# Nanobody Side Chains Against a GIY-YIG Nuclease Family Protein

The target is a GIY-YIG nuclease family protein from an unclassified *Curtobacterium*; the sequence shown may be one domain of it.

Target sequence: MPLSSDERKTYRVYALVDPTNGVPYYVGQTANTLANRRQDHVRKSGNTRKGTWVRGLLSNHLEPQIVLLEELTGHRRDAYEREAYWIRKLRDEGQPLLN

Starting nanobody, numbered straight along the chain: QVQLVESGGGLVQAGGSLRLSCTASGRTSSINLMAWFRQAPGKEREFLATVNLQVGTTYYMDSVKGRFTISRDKGKNTVYLQMDSLKPEDTAVYYCTAISFGGGFKKYWGQGTQVTVSS

Modelled complex:
């Protein structure tokens, strides 16, 4: 069997933002398209703080927007490192991240 | 830094149409979202519509759906608000905004353009 750990992929580090003011509430990473990832968050919000926030938007006839923070080609660990960087950076700026 | 300049405001009769433009300059490649707001006399500033410059999706408040259309040019430096079927209640100062994450979260506002709808 080929070792999939050697395969490089394009990863997108993104923020979910309030559609009305652009304020970021969540940072994630994905190898999928941003459109598909946003749809996943809307459909499967879960019982997390982020999920509660998404359902709050939906109850007001709003949906989160997704914005690209950074695109990179590398391994999944590289994407996690950049995700962590953006989480810290935005928190240090006082943004209301729910991560 | 990003600077935003609105244009296209003016006086228009009820039932008429007007097209607002917002031209961005400076570090425009880092803009993720652009939006239109308005503020009528004695009222709070109201969000109207947004366009995601990366994904292309648009989003409208119910109060303007079907009458207003947000769009962008191919260069992504100019965003438009097409306003149709205008009513006196649409009289307001209209503001363009931009959201950027290039150097962290930044929100930019234009100076506004006056729209006056008369009967």
């Amino acid at each position: 069997m080929p070792l999939s750990s050697d395969e490089r992929k394009t990863y997108r580090v993104y923020a979910l933002v309030d559609p009305t003011n652009g304020v970021p509430y969540y940072v994630g990473q994905t190898a999928n398209t941003l459109a598909n990832r946003r749809q996943d968050h809307v459909r499967k919000s879960g019982n997390t703080r982020k999920g509660t926030w998404v359902r709050g938007l939906l109850s007001n006839h709003l949906e989160p927007q997704i914005v690209l923070l950074e695109e990179l080609t590398g391994h999944r660990r590289d994407a996690y490192e950049r995700e962590a960087y953006w989480i810290r950076k935005l928190r240090d700026e006082g943004q209301p991240l729910l991560n | 830094q990003v600077q935003l300049v609105e244009s296209g405001g003016g006086l228009v009769q009820a039932g008429g149409s007007l097209r607002l433009s917002c031209t961005a300059s400076g570090r425009t490649s880092s803009i993720n979202l652009m939006a239109w707001f308005r503020q009528a006399p004695g009222k709070e500033r109201e969000f109207l519509a947004t366009v995601n410059l990366q994904v292309g999706t648009t989003y409208y408040m119910d109060s303007v759906k079907g009458r207003f259309t947000i769009s962008r040019d191919k260069g992504k430096n100019t965003v438009y608000l097409q306003m149709d079927s205008l009513k006196p209640e649409d009289t307001a100062v209209y503001y363009c905004t931009a959201i950027s994450f290039g150097g962290g979260f930044k929100k930019y506002w234009g100076q506004g353009t006056q729209v006056t709808v008369s009967s």

Every structure and every outcome below was computed: they are presumably reasonable guesses from a model that predicts structures, and nothing was measured.

## The third loop: positions 99 and 107

The first variant carried I99L, a change in the third binding loop (CDR3), and it scored far below the reference, which here was the starting design. Ile99 had rested on the target's Gly22, and Leu99 rested there too. The one recorded loss was at a neighbor, where the binder's Phe101 no longer touched the target's Val17. Leucine and isoleucine are equally greasy and equal in size but branch differently, so shape may have mattered here. The contacts alone hardly account for so large a drop. The reference stayed as it was.

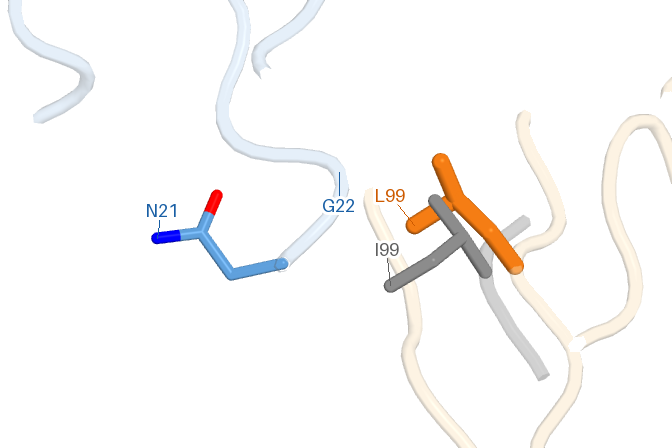
Close-up of I99L, with the old side chain in gray, the new one in orange and the target's Asn21 and Gly22 in blue. Only one of the repeated predictions is pictured each time, with dashes for its possible hydrogen bonds; the text counts only contacts that most of the models share.

K107L, near the end of the same loop, also scored far below the reference. Lys107 had made only slight contact with the target's Asn21. With Leu107 the model did not settle on a placement it could trust, so there were no new contacts to compare. The change removed a positive charge and put a greasy side chain in its place, which may have suited this polar neighbor poorly. Such a slight starting contact does not explain the size of the fall. The starting design remained the reference.

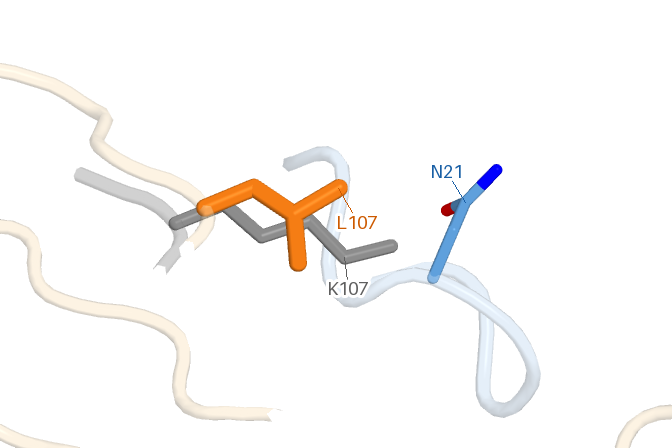
Close-up of K107L, showing the target's Asn21.

## The second loop: position 55

V55L, in the second binding loop (CDR2), scored above the reference. Val55 had sat against Leu34 and Ala35 on one of the target's helices. In the new model Leu55 kept Leu34 but no longer counted Ala35 among its contacts, so the tally did not show why the score rose. A plausible reason is that leucine, the larger of the two nonpolar side chains, offered more greasy surface to Leu34. The variant with Leu55 became the new reference.

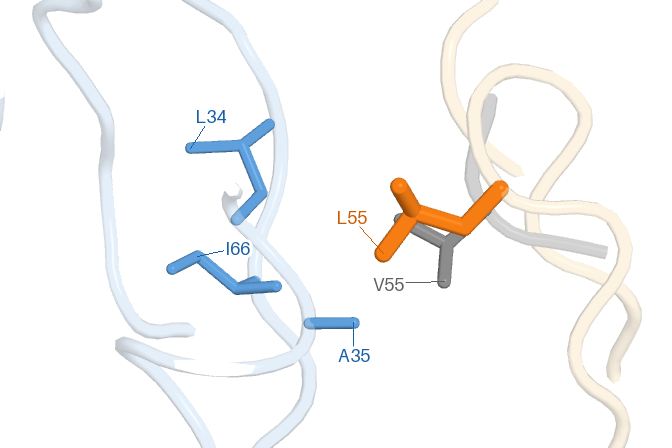
Close-up of V55L, showing the target's Leu34, Ala35 and Ile66.

## The third loop: position 105

F105Y scored level with the reference. Phe105 had lain against the target's Gly22, Val23, Pro24 and Gln95, while its own backbone hydrogen-bonded to the target's Glu93. Tyr105 kept all of this. Its side chain also formed a hydrogen bond to the backbone of the target's Asn21, and the binder's Ile99 came into contact with that same residue. Tyrosine is close to phenylalanine with a hydroxyl added, so it is reasonable that the site accepted it, though the extra bond brought no predicted gain. The reference was unchanged.

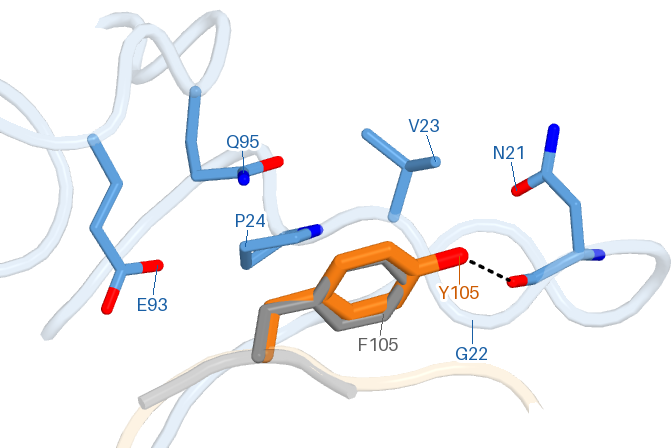
Close-up of F105Y, showing the target's Asn21, Gly22, Val23, Pro24, Glu93 and Gln95.

At the same position, F105L scored far below the reference. Leu105 held on to the target's Val23 and Gln95 but gave up Gly22, Pro24 and the backbone hydrogen bond to Glu93. Elsewhere, the binder's Phe47 gained the target's Pro19 and the binder's Thr50 gained Gln65, while the binder's Tyr59 lost Pro19 and its Phe101 lost Leu90. Leucine is smaller than phenylalanine, and it probably covered too little of this surface. The design with Phe105 was kept.

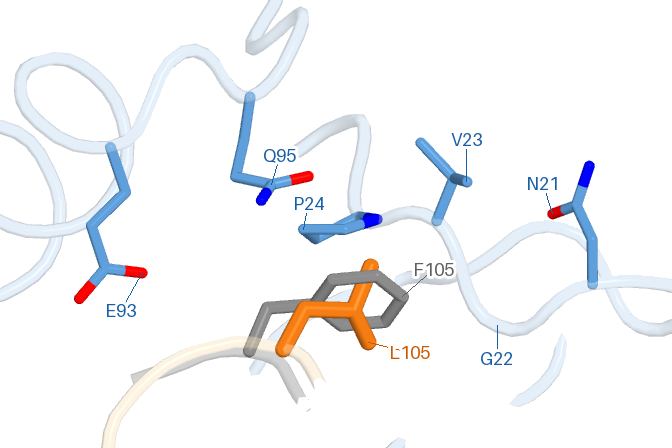
Close-up of F105L, showing the target's Asn21, Gly22, Val23, Pro24, Glu93 and Gln95.

## The first loop: position 32

N32D, in the first binding loop (CDR1), scored far below the reference. Asn32 had touched the target's Val67, and its side chain had hydrogen-bonded to the backbone of Leu68. Asp32 still touched Val67, but the hydrogen bond was gone. The two side chains are almost the same size, so the likeliest culprit was the new negative charge, placed beside a greasy valine. Asn32 stayed in the reference.

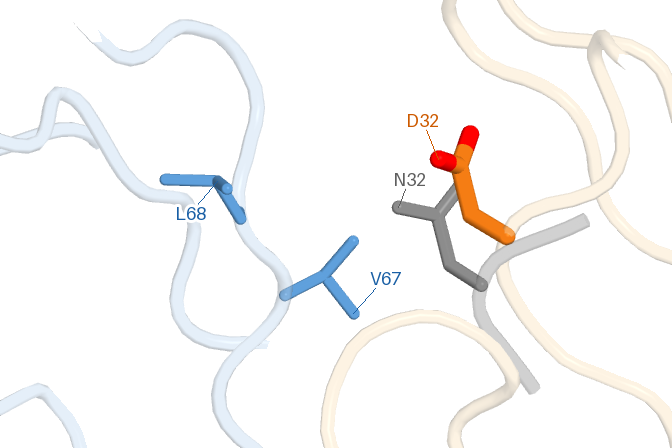
Close-up of N32D, showing the target's Val67 and Leu68.

## The third loop: positions 99 and 101

I99L was tried again, now on the reference that carried Leu55, and it again scored far below. The pattern matched the earlier one: Leu99 still touched the target's Gly22, and the binder's Phe101 lost Val17. The new partner at position 55 had not made leucine acceptable at 99. Side-chain shape remained a possible reason, and the contacts remained a thin explanation. The reference did not move.

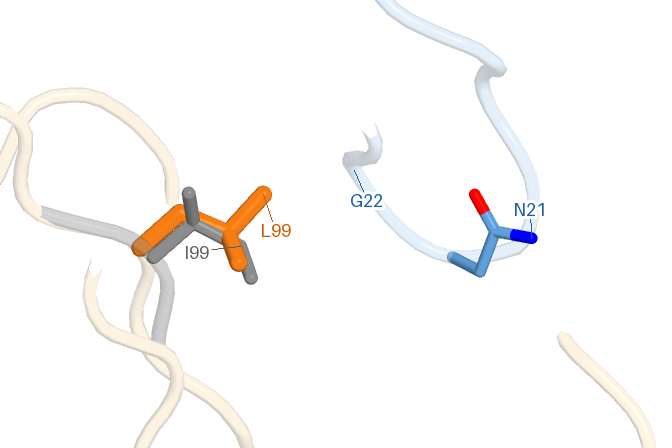
Close-up of I99L on the Leu55 design, showing the target's Asn21 and Gly22.

F101Y scored above the reference. Phe101 had been buried among the target's Val17, Pro24, Val67, Leu69 and Leu90. Tyr101 kept the first four, lost Leu90 and made a side-chain hydrogen bond to the backbone of Gly22. Around it, the binder's Phe47 picked up Pro19, and its Tyr59 gained a hydrogen bond to the backbone of Glu63. In the other direction, the binder's Gln54 lost Leu68 and its Ile99 lost Gly22. Tyrosine probably worked because it stayed large and aromatic while its hydroxyl added a polar contact. This variant, with Leu55 and Tyr101, became the reference.

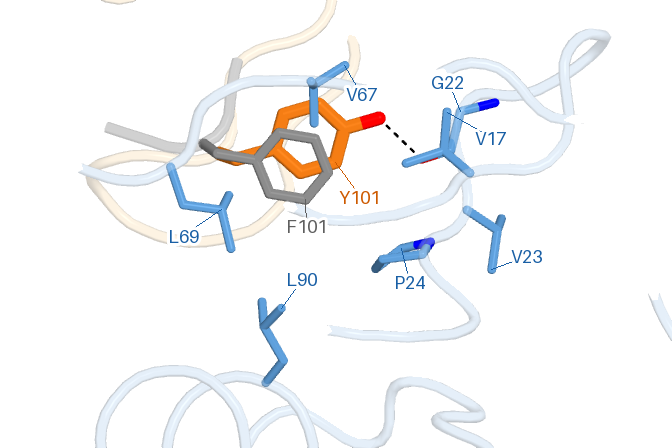
Close-up of F101Y, showing the target's Val17, Gly22, Val23, Pro24, Val67, Leu69 and Leu90.

## The second loop: position 54

Q54A scored below the reference. Gln54 had made only marginal contact with the target's Leu68, and Ala54 made no lasting contact at all. The binder's Thr57 gained a hydrogen bond to Gln65, but its Phe47 lost Pro19 and its Met61 lost Leu62. Alanine is short, and it may simply have been unable to reach the target from here. Gln54 was retained.

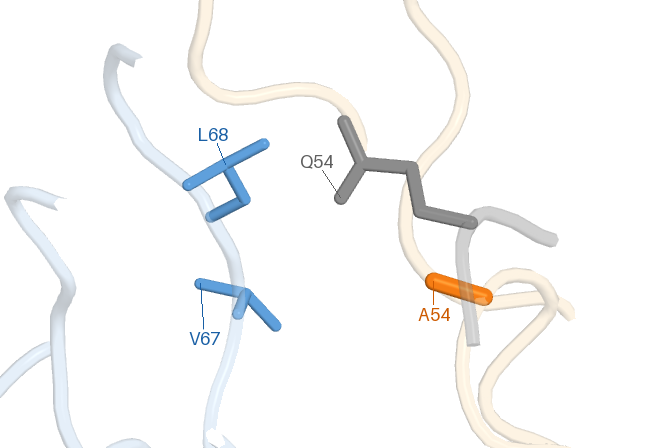
Close-up of Q54A, showing the target's Val67 and Leu68.

## Second and third loops together: positions 59, 101 and 102

The next variant combined three changes, Y59D, Y101F and G102L, the second of which restored the original Phe101. It scored above the reference.

Tyr59 had touched the target's Pro19, Leu62, Glu63 and Gln65, with a side-chain hydrogen bond to the backbone of Glu63. Asp59 kept Pro19, Leu62 and that hydrogen bond, and added another to Gln65. Phe101 regained Leu90 and gave up the hydrogen bond to Gly22. Gly102 had only brushed Trp86 and Lys89, and Leu102 found no steady partner on the target.

Other binder residues shifted too. Leu33 reached Gln65, Thr50 reached Pro19, and Asn52 formed a hydrogen bond to Gln65. Asn32 lost its hydrogen bond to the backbone of Leu68, and Met61 lost Leu62. One reasonable inference is that the polar contacts around Gln65 helped, but this variant alone could not say which change deserved the credit. It became the reference, carrying Leu55, Asp59, Phe101 and Leu102.

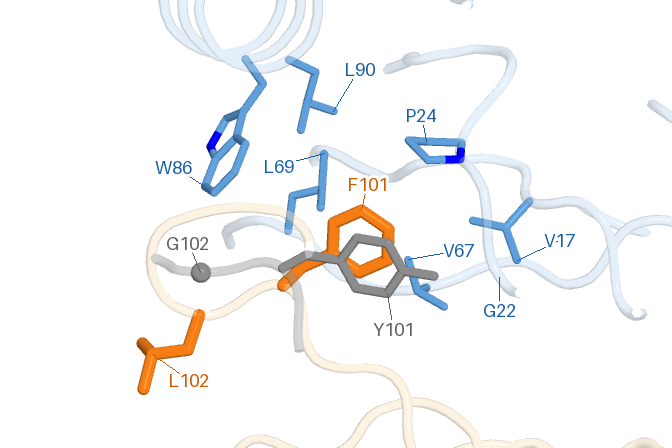
Close-up of Y101F and G102L, showing the target's Val17, Gly22, Pro24, Val67, Leu69, Trp86 and Leu90.

## Second and first loops: positions 57 and 33

T57S scored level with the reference. Thr57 had touched the target's Arg38 and hydrogen-bonded to Gln65. Ser57 kept the hydrogen bond and lost the contact with Arg38. Both side chains carry a hydroxyl, which probably explains why so little changed. Thr57 stayed.

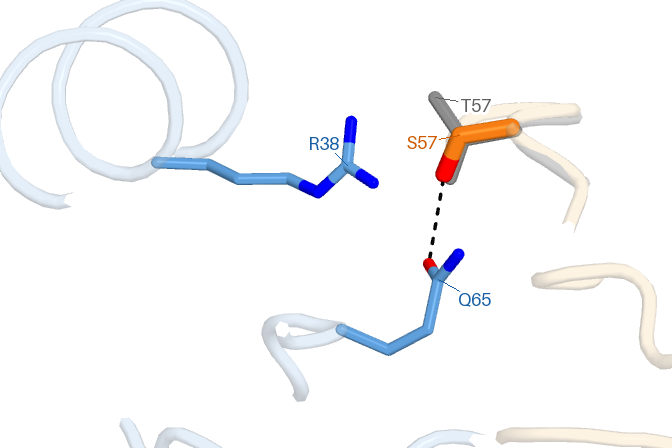
Close-up of T57S, showing the target's Arg38 and Gln65.

L33D, back in the first loop, scored far below the reference. Leu33 had sat on the target's Gln65 and Val67, whereas Asp33 made only faint contact with Val67 and Leu68, and the whole binder shifted on the target. Its Asn32 swapped contact with Val67 for a hydrogen bond to the backbone of Leu68. Its Leu55 gained Leu68 and its Phe105 gained Val17, while Phe47 lost Thr20 and Thr50 lost Pro19. A negative charge had replaced a greasy side chain next to a valine, a poor match on polarity. The reference stayed put.

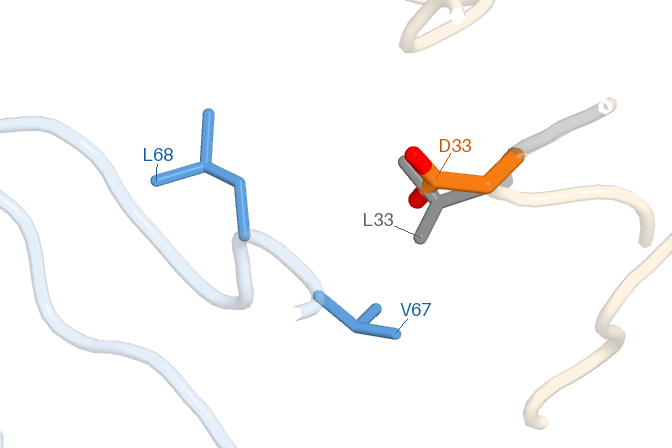
Close-up of L33D, with the old binder laid onto the new pose, showing the target's Val67 and Leu68.

L33F fared no better, scoring far below the reference even though it stayed nonpolar. Phe33 kept Gln65 and Val67 and added the target's Val17. By contact alone this looked like an improvement, so the contacts did not explain the result. Phenylalanine is bulkier than leucine, and the space here may have been too tight for it. Leu33 was kept.

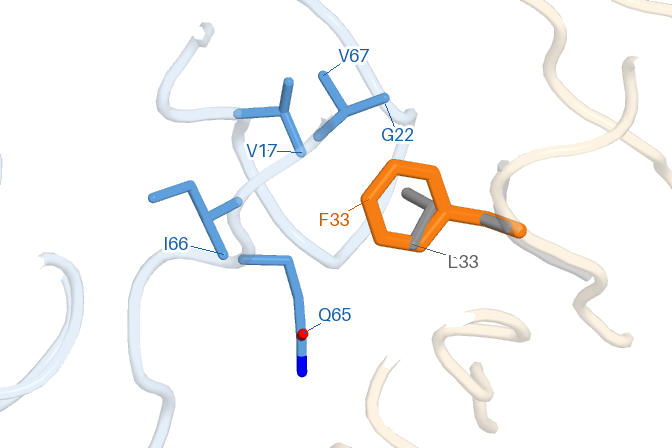
Close-up of L33F, showing the target's Val17, Gly22, Gln65, Ile66 and Val67.

## Third and second loops: positions 105 and 54

F105R scored level with the reference, although it exchanged an aromatic ring for a long, positively charged side chain. Arg105 kept Gly22, Val23 and Gln95 on the target, along with the backbone hydrogen bond to Glu93. It lost Pro24 but gained side-chain hydrogen bonds to the backbones of Asn21 and Gly22. The binder's Ile99 also reached Asn21, while its Phe47 let go of Pro19. The new polar contacts may have paid for the lost greasy ones. An aromatic ring was therefore not essential at 105, and leucine's earlier failure there fits better with its smaller size. The reference was not replaced.

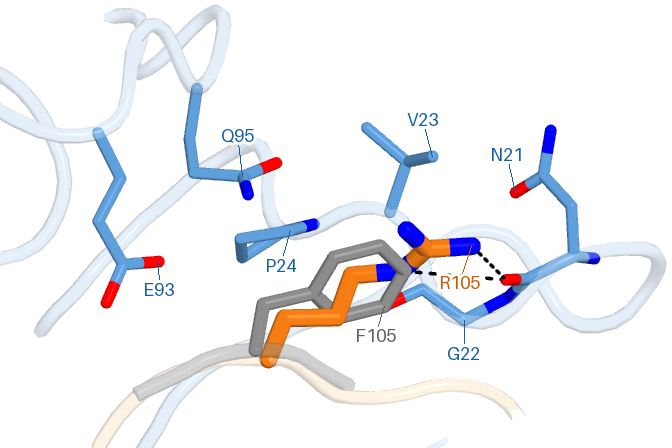
Close-up of F105R, showing the target's Asn21, Gly22, Val23, Pro24, Glu93 and Gln95.

Q54R also scored level with the reference. Gln54 had barely met the target's Leu34 and Leu68, and Arg54 lay more firmly against Leu68. Both are long, polar side chains, which may be why one could stand in for the other where alanine could not. The firmer contact brought no predicted gain, and Gln54 remained.

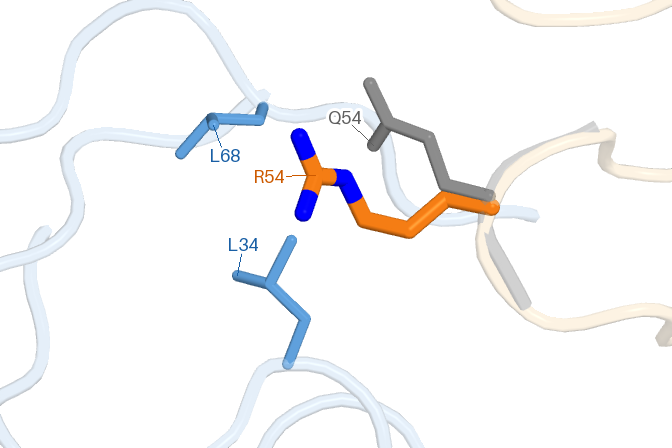
Close-up of Q54R, showing the target's Leu34 and Leu68.

## Position 59, then positions 32, 57 and 105 together

D59Y scored below the reference. It returned position 59 to its original tyrosine while leaving Phe101 and Leu102 in place, and so tested that position by itself. Tyr59 still touched the target's Pro19 and Leu62, but its hydrogen bond moved from the backbone of Glu63 to that of His61, and the one to Gln65 disappeared. Nearby, the binder's Leu33 lost Gln65, Thr50 lost Pro19 and Asn52 lost its hydrogen bond to Gln65. Hydrogen bonds from the binder's Asn32 and Gln54 to the backbone of Leu68 returned, as did Gln54's contact with that residue, but they did not make up the difference. Asp59 probably helped by offering a compact, charged partner to polar Gln65. It stayed in the reference.

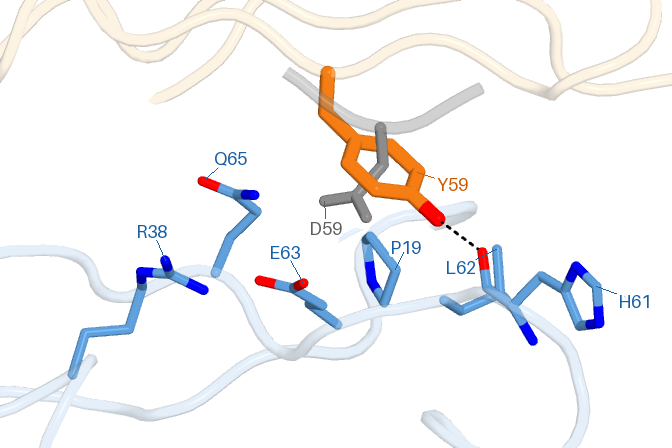
Close-up of D59Y, showing the target's Pro19, Arg38, His61, Leu62, Glu63 and Gln65.

A variant with N32M, T57M and F105Q scored far below the reference. Met32 left the target's Val67 for Leu34 and Leu68. Met57 gave up Arg38 and the hydrogen bond to Gln65, and touched Leu90 instead. Gln105 lost every earlier contact, including the backbone hydrogen bond to Glu93, and sat against Thr33 and Leu34 with a side-chain hydrogen bond to the backbone of Leu34. The binder's Phe47 lost Pro19, and its Asp59 lost both Pro19 and Gln65. Two polar side chains had become greasy, which probably cost polar contacts, but the three changes cannot be judged separately. The reference stood.

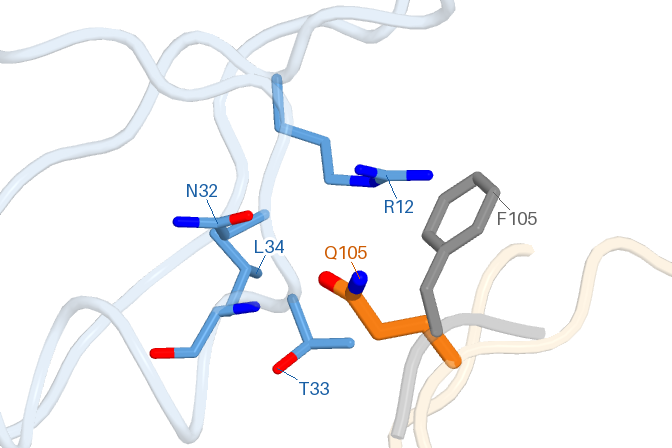
Close-up of F105Q, with the old binder laid onto the new pose, showing the target's Arg12, Asn32, Thr33 and Leu34.

## The best design

The best design was the reference that carried V55L, Y59D and G102L relative to the start. It was predicted to score far above the starting nanobody, and its modelled interface was a confident one.

Final nanobody: QVQLVESGGGLVQAGGSLRLSCTASGRTSSINLMAWFRQAPGKEREFLATVNLQLGTTDYMDSVKGRFTISRDKGKNTVYLQMDSLKPEDTAVYYCTAISFLGGFKKYWGQGTQVTVSS

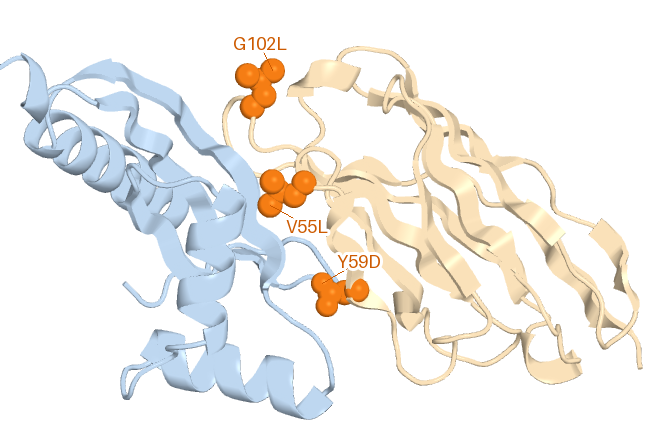
The whole final complex, with the target in pale blue, the binder in pale orange and the side chains that differ from the start as orange spheres.

## What this target wants from a binder

The predictions favored a greasy core with polar contacts beside it. In the third loop, position 101 called for a large aromatic side chain to fill the patch formed by the target's Val17, Pro24, Val67 and Leu69. Tyrosine beat phenylalanine there in one background, but phenylalanine returned in a better design alongside other changes, so the choice between them stayed open. Position 99 favored isoleucine, and leucine failed twice. Position 105 needed reach: phenylalanine, tyrosine and arginine scored alike, while leucine fell far behind.

In the first loop, leucine suited position 33, where both aspartate and the bulkier phenylalanine did badly. Position 32 favored asparagine over aspartate. Its hydrogen bond to Leu68 seemed dispensable, since it was absent from the best design.

In the second loop, leucine was preferred over valine at 55, near the target's Leu34. Aspartate was preferred over tyrosine at 59, where it could bond to Gln65. A small hydroxyl side chain served at 57, and a long polar one at 54, where alanine cost something.

The changes to avoid were negative charge at 32 or 33, leucine at 99, 105 or 107, and trimming position 54. The value of Leu102 was never tested alone, nor was methionine at 32 or 57. More contacts did not always mean a better predicted score, as Phe33 showed.